Binder design against Darcynin

The starting design was a helical minibinder of 77 residues, set against Darcynin from Pseudomonadota.

Target sequence: MNTAPETVTLFMLVKANRSWLDASADERQRNIATHLAPLLTQYEGALRLRYFDTEFYSARISDIWIWEAANHAVWQGFTEALRDTPFWNDFFEIKEILQGVEAQHL

Starting binder sequence: SDDEKIKAVSAVLKKLLEAGEPQEARYAYLDFQEANEGLEFNPLRQKLQHAMSVFFNAGGGEEKRRALEALLAVASQ

Predicted complex (target, then binder):
């Protein structure tokens, strides 16, 4: 049985800091456009993001970022770049990063 | 009781939202959430948390207005 190269799915569970909570919609959009959007463009085709706002459902976790990367090397390169942005340490505290495999038979 | 705590914060939220202070309502809810762990499965809390999330994530215009009306209705229960 042949298998395709293994994609990786990562669940990044974060808590928004006051710098993000106090930011206006315009400030948030400017930071997304300046720091996050270029990285998503750089990794287009190799990395996808699904984002969920959990702020009102959990005191511990305000947001969940679900990353699907083509492989671990893509994930490593992306996170090395992401660490240099305000999204890694300034706007959010990363509580957990979990890796999982989609269940096939539920 | 747990229901009374949720109704009390709902009254605060309703007042702030009607006064045009949605960010203060957001902070009031977040403070309530931090202070009252263990209420996440209460049916009144579940309605409130969903209505809050829909409102603050709604786009503009009519979607935002409808989401606000739904939130105010939940907060008035």
């Amino acid at each position: 049985m042949n298998t395709a190269p293994e994609t990786v799915t990562l669940f990044m569970l974060v808590k928004a800091n006051r710098s993000w909570l106090d930011a206006s919609a315009d400030e948030r959009q400017r930071n997304i456009a300046t720091h996050l959007a270029p990285l998503l463009t750089q990794y287009e085709g190799a990395l996808r993001l699904r984002y969920f706002d959990t702020e009102f459902y959990s005191a511990r976790i305000s947001d969940i970022w679900i990353w699907e990367a083509a492989n671990h090397a893509v994930w490593q390169g992306f996170t090395e770049a992401l660490r240099d942005t305000p999204f890694w340490n300034d706007f959010f505290e990363i509580k957990e990063i979990l890796q999982g495999v989609e269940a096939q038979h539920l | 009781s747990d229901d009374e705590k949720i109704k009390a914060v709902s009254a605060v939220l309703k007042k702030l939202l009607e006064a045009g202070e949605p960010q203060e309502a957001r902070y009031a809810y977040l403070d309530f959430q931090e202070a009252n762990e263990g209420l996440e499965f209460n049916p009144l809390r579940q309605k409130l948390q969903h209505a809050m999330s829909v409102f603050f994530n709604a786009g503009g215009g009519e979607e935002k207005r409808r989401a606000l009306e739904a939130l105010l209705a939940v907060a008035s229960q």

All structures were computed, as was every verdict on whether a change strengthened, weakened or preserved binding; nothing was measured.

The binder sat with its second and third helices against the target loop running from E55 to A59. Binder R26, Y29, Q49, M52, S53 and F56 surrounded the target's own F56. From helix 2, R26 formed a salt bridge with target E55 while lying near the like-charged target R28, and L30 rested against E55. Binder Y27 hydrogen-bonded to target L21 and D22, Q33 to the loop backbone, and E34 paired with target K15. From helix 3, H50 hydrogen-bonded to target Y57 and N57 to target D53.

Design 1. Binding with E34→D, Q49→K and F56→L was predicted to worsen sharply. The variant had no reliable placement on the target, so its new contacts were unknown. Aspartate shortened the side chain that had reached target K15, lysine put a charge beside target F56 and Y57, and leucine removed the binder ring that had met target F56. Any of these could have been responsible. The starting design was kept.

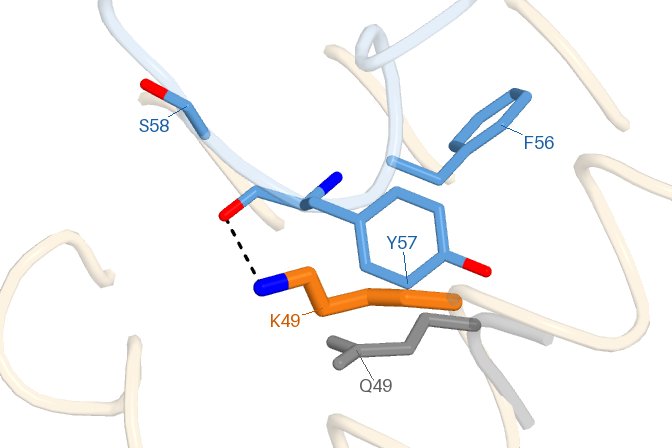
Binder Q49→K near target F56, Y57 and S58, with the old side chain in gray, the new one in orange and target residues in blue. Each close-up shows one of several predicted models, with close polar atoms joined by dashes; the text counts only contacts that most of the models share.

Design 2. Grafting L30→K and E40→Q onto the starting design improved its predicted grip on the target. On helix 2, L30 had only leaned against target E55. K30 kept that contact, added a salt bridge to it and also touched target L21. Lysine plausibly suited the spot because it offers both a hydrocarbon stem and a positive tip. Loop position 40 only grazed target Y57 before and after, though losing a negative charge may also have helped. Nearby, binder Y27 settled against target R18 and L21, while Q33 let go of target S58. Both substitutions were carried forward.

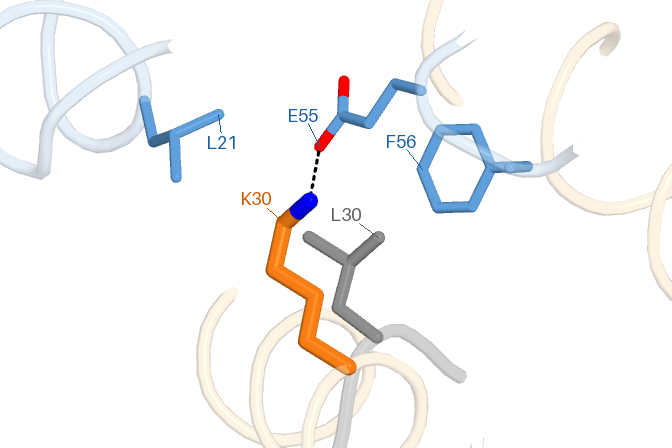
Binder L30→K with target L21, E55 and F56.

Design 3. For the Q23→L, F56→H variant, the interface was predicted to bind far worse, and no dependable complex emerged. Binder Q23, on helix 2, had hydrogen-bonded to target D22 and the backbone of L21, which a leucine side chain cannot do. Histidine put a smaller, more polar ring where binder F56 had met target F56. The two effects could not be separated, and design 2 remained the best design so far.

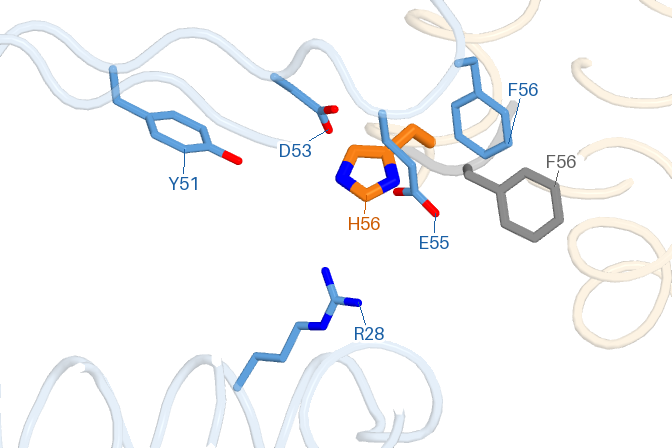
Binder F56→H, laid onto the earlier design's pose, with target R28, Y51, D53, E55 and F56.

Design 4. Y27→S, Q40→F and Q49→N together were likely a large setback for predicted binding. The binder's position became too uncertain to read contacts from. Serine gave up the ring that had covered target R18, L21 and D22, and asparagine shortened the side chain lying against target F56 and Y57. Phenylalanine added bulk to a loop position at the fringe of the interface. Lost coverage was a plausible cause, and none of the three was kept.

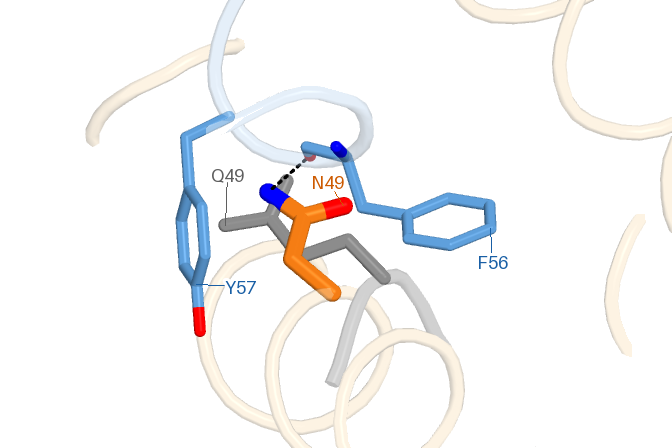
Binder Q49→N with target F56 and Y57.

Design 5. With N57→R in place, the target was predicted to be engaged better than by the best design so far. On helix 3, asparagine had offered a neutral hydrogen bond to D53 on a target strand. Arginine lay against the same aspartate and formed a salt bridge with it. No other contact changed, so charge pairing was the likeliest source of the gain. R57 was carried forward.

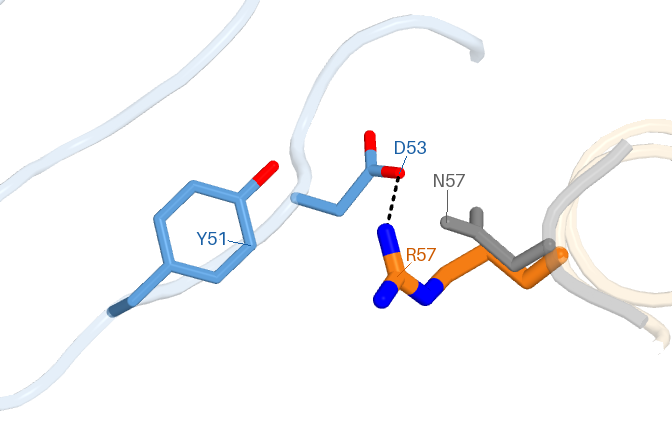
Binder N57→R with target Y51 and D53.

Design 6. Q33→R seemed to hurt predicted binding badly. From helix 2, glutamine had hydrogen-bonded to the backbone of target E55 and F56. Arginine kept the bond to E55 and lay along S58 and A59, but its neighbours were disturbed. Binder Y29 lost its bond to the backbone of target F56, and K30 lost its packing against target L21 and E55 and sat near the like-charged target K15. A long cation here may have crowded an already positive patch. Design 5 stood.

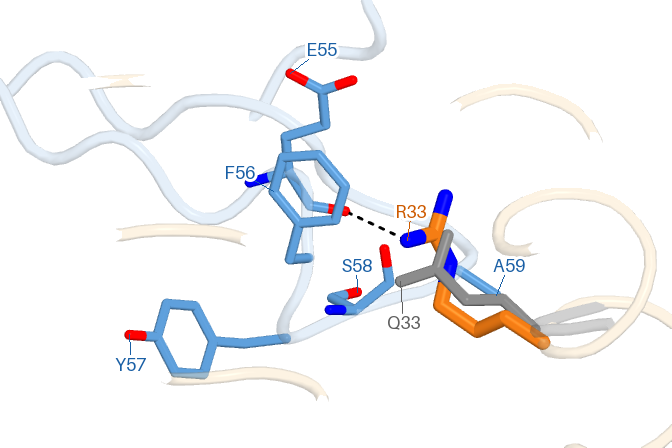
Binder Q33→R along the target loop from E55 to A59.

Design 7. Binding with Q33→L and R57→N was predicted to worsen. Leucine traded the backbone hydrogen bonds of Q33 for nonpolar contact with target F56 and A59, while asparagine returned the salt bridge with target D53 to a neutral hydrogen bond. Binder R45 picked up a bond to the backbone of target Y57. Since the reversion undid the gain of design 5, it might have explained the decline alone, leaving the effect of leucine unclear. Neither substitution was kept.

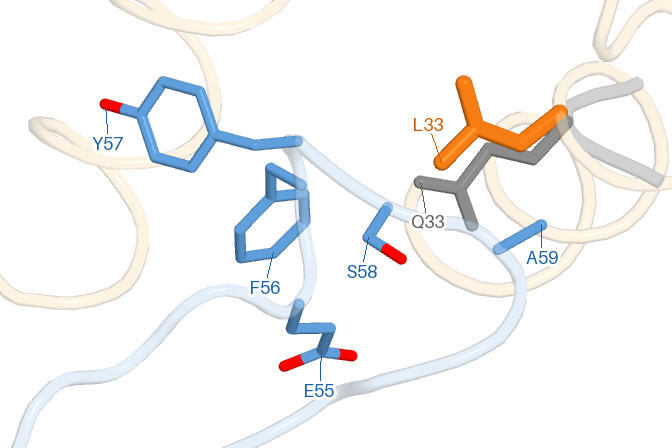
Binder Q33→L along the target loop from E55 to A59.

Design 8. Grafting E34→I, H50→K and F56→I onto the best design so far greatly loosened its predicted grip. No trustworthy arrangement was found. The substitutions removed the acid paired with target K15, replaced the histidine bonded to target Y57, and swapped the ring facing target F56 for a branched aliphatic group. Binder F56 had again been changed in a variant that fared poorly, but again in company. Design 5 stayed in place.

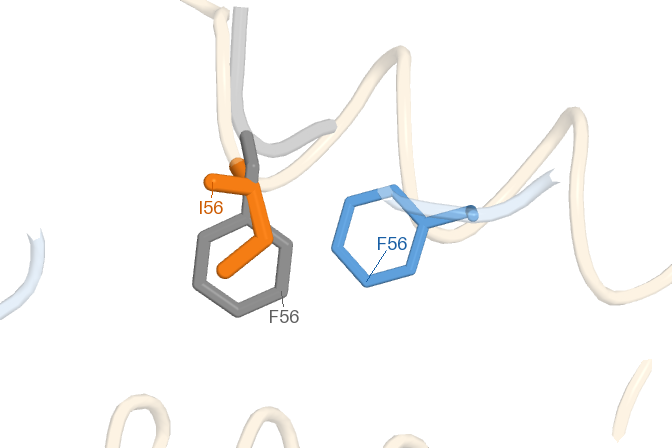
Binder F56→I beside target F56.

Design 9. For the Q33→F, R45→V, K47→E variant, the interface was predicted to bind better. Phenylalanine gave up the backbone hydrogen bonds of Q33 and spread across target Y57, S58 and A59. A broad, uncharged ring may have fitted this stretch of loop better than the arginine or leucine tried earlier. On helix 3, R45 had only brushed target F56, and neither V45 nor E47 held a lasting contact. The contacts pointed to F33, although it was not tested alone. All three were carried forward.

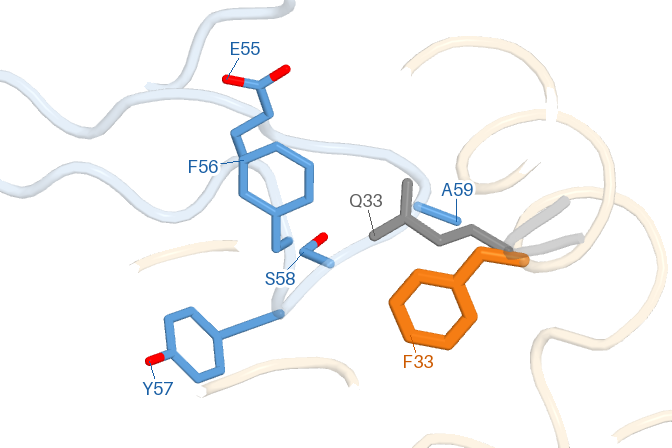
Binder Q33→F along the target loop from E55 to A59.

Design 10. Q23→K, Y29→V, S53→M and R57→Y together were likely a severe setback for predicted binding, and the complex could not be modelled with any certainty. Lysine replaced the amide bonded to target L21 and D22. Valine removed a tyrosine that had both touched target F56 and bonded to its backbone, methionine enlarged a small residue beside target F56 and Y57, and tyrosine removed the charge facing target D53. No single cause could be assigned, and design 9 remained the best design so far.

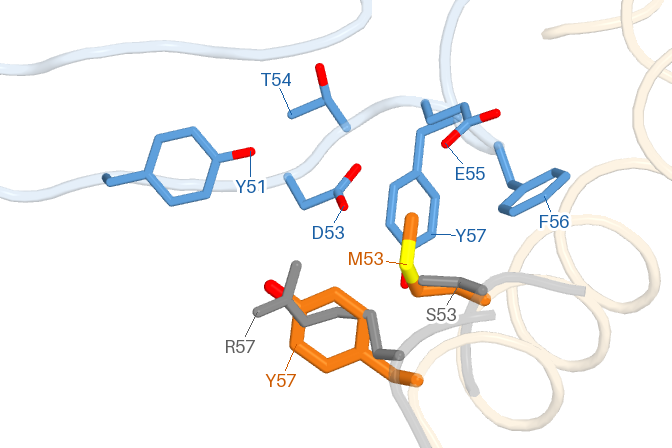
Binder S53→M and R57→Y with target Y51 and the stretch from D53 to Y57.

Design 11. With E24→D, G38→E, L44→K and M52→L in place, the target was predicted to be engaged better than by the best design so far. Only position 52, on helix 3, made steady contact, and leucine sat against target F56 as methionine had. Some contacts even disappeared: binder K30 with target L21, H50 with target Y57, and S53 with target F56. The contacts did not explain the gain, which may have come from a less flexible side chain at 52 or from effects on the binder's own fold. All four were carried forward.

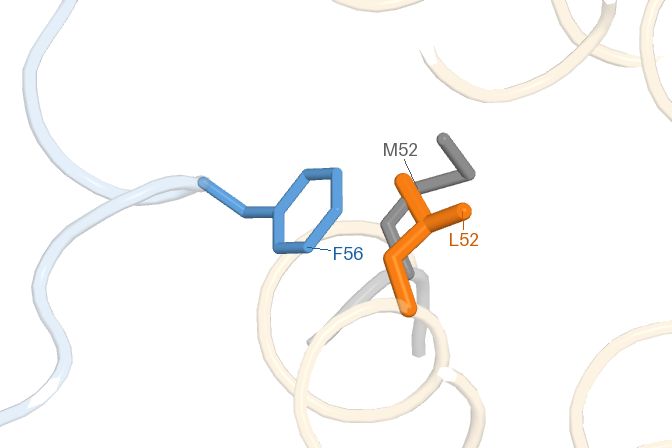
Binder M52→L beside target F56.

Design 12. R57→I appeared to cost a great deal of predicted binding. Isoleucine still touched target D53 but could not form the salt bridge, and binder Q40 lost a hydrogen bond to the backbone of target Y57. A nonpolar group against a carboxylate offers it no partner. Together with designs 5 and 7, this suggested that the position rewarded a positive charge, and that contact alone was not enough. R57 was retained.

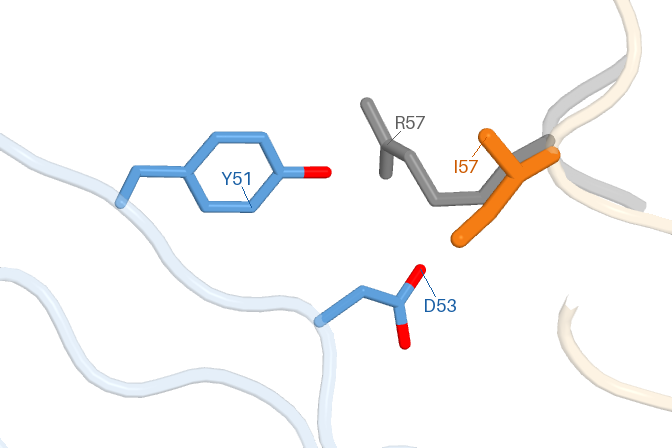
Binder R57→I with target Y51 and D53.

Design 13. Binding with K30→R and Q40→I was predicted to worsen. Arginine kept the charge of lysine but not its partner: it left target E55, bonded to the backbone of target A16 and lay against the like-charged target K15. Isoleucine lost the hydrogen bond from Q40 to the backbone of target Y57, and binder R26 lost one to the backbone of target L21. Either substitution could have caused the decline, but arginine had not reproduced the role of lysine. Design 11 stood.

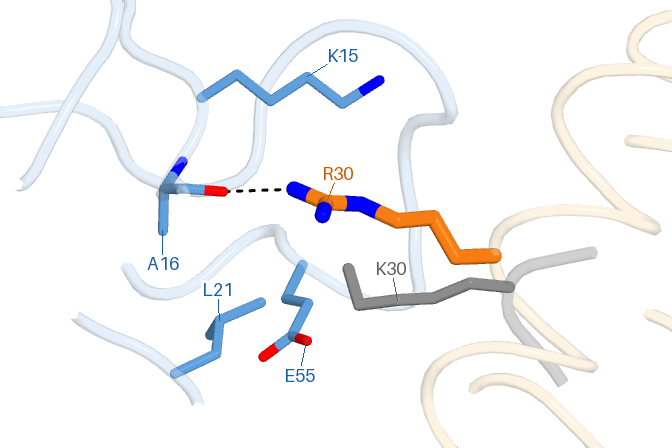
Binder K30→R with target K15, A16, L21 and E55.

Design 14. Grafting Y29→V and L52→V onto the best design so far markedly weakened its predicted hold. Both substitutions shrank the wall around target F56. V52 still reached the ring, but V29 hardly did, and the hydrogen bond from Y29 to that residue's backbone was gone. Binder F33 also slipped off target Y57. New contacts from binder K30, E34 and H50 did not compensate, which suggested that a snug enclosure of target F56 mattered more. Both were discarded.

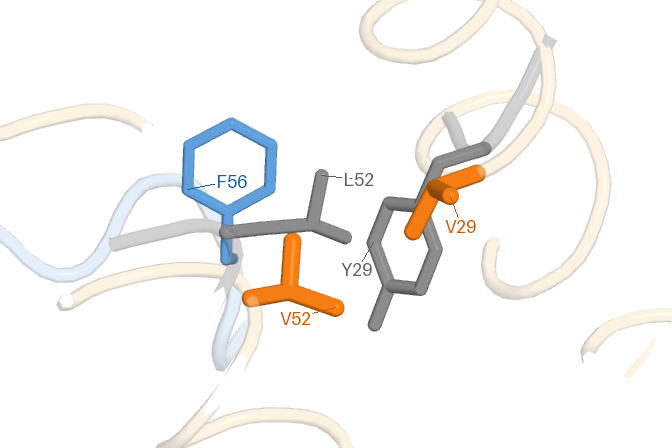
Binder Y29→V and L52→V around target F56.

Design 15. For the K30→Y, F33→V, E37→L, F56→Y variant, the interface was predicted to bind much worse, with no convincing placement of the binder. The substitutions removed the lysine paired with target E55, shrank the side chain covering target Y57 to A59, altered a loop residue resting on target A59, and added a hydroxyl to the ring facing target F56. Their shares of the loss were unknown, and design 11 was kept.

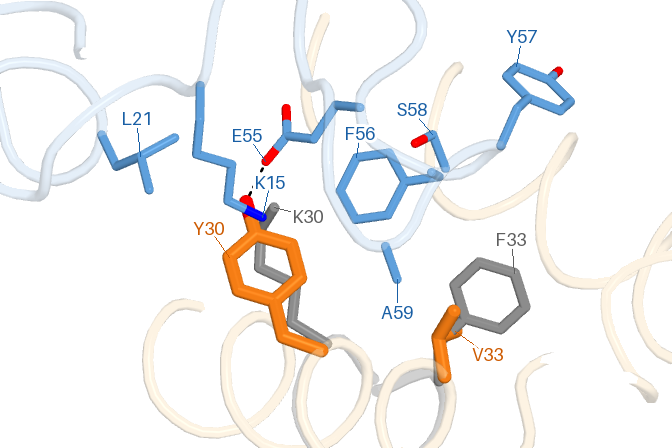
Binder K30→Y and F33→V with target K15, L21 and the loop from E55 to A59.

Design 16. K30→L, E37→L, S53→H and F56→Y together were likely a major setback for predicted binding. L30 lost the salt bridge and only skimmed target E55 and L21, and L37 drew back from target A59. Binder Y56 still met target F56, while H53 reached target D53, F56 and Y57. Binder R57 gained a salt bridge with target E55 but no longer lay snugly against D53. The loss of K30 and the shift of R57 were plausible causes, though neither was isolated. The variant was dropped.

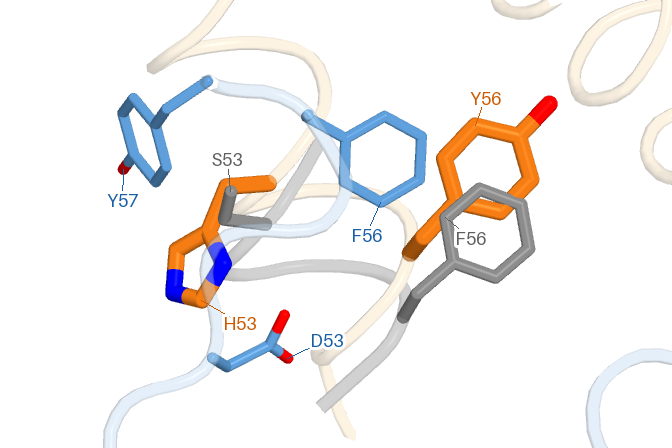
Binder S53→H and F56→Y with target D53, F56 and Y57.

Design 17. With S53→I in place, the target was predicted to be engaged about as well as by the best design so far. On helix 3, serine had touched only target Y57, whereas isoleucine also reached target D53 and F56. The wider contact brought no clear gain, perhaps because covering an acidic group offset the extra nonpolar packing. S53 was retained.

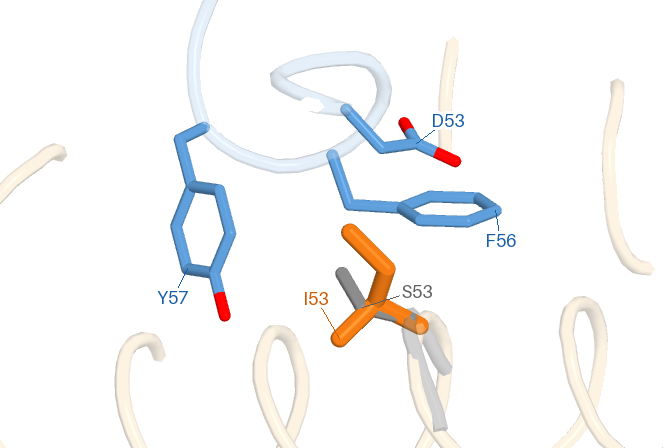
Binder S53→I with target D53, F56 and Y57.

Design 11 was the best overall, with a confidently modelled interface and far better predicted binding than the start. It carried E24→D, L30→K, Q33→F, G38→E, E40→Q, L44→K, R45→V, K47→E, M52→L and N57→R.

Final binder sequence: SDDEKIKAVSAVLKKLLEAGEPQDARYAYKDFFEANEELQFNPKVQELQHALSVFFRAGGGEEKRRALEALLAVASQ

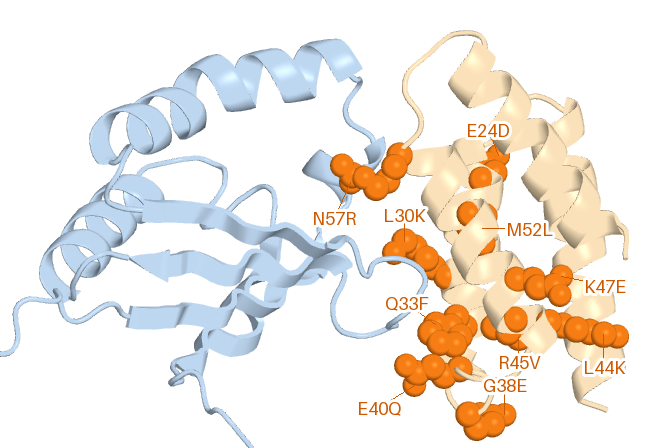
The final complex, with the target in pale blue, the binder in pale orange and the side chains that differ from the start as orange spheres.

The predictions favored a binder that enclosed target F56 with aromatic and aliphatic side chains, here Y29, L52 and F56, flanked by R26 and Q49. Every variant that replaced binder Y29, Q49 or F56 fared far worse, although each carried other substitutions too. Along target Y57 to A59, the best designs had a flat, uncharged ring at position 33 and a glutamine at 40 able to bond to the backbone.

Around that core, the predictions favored matched charges. The clearest case was arginine at 57 against target D53, followed by lysine at 30 beside R26 against target E55. Binder E34 paired with target K15, and Q23 and Y27 held the target helix at L21 and D22, though these were never changed alone. Position 53 tolerated serine or isoleucine. The predictions argued against a nonpolar residue at 57, arginine at 33 and, less certainly, arginine at 30 or smaller side chains around target F56.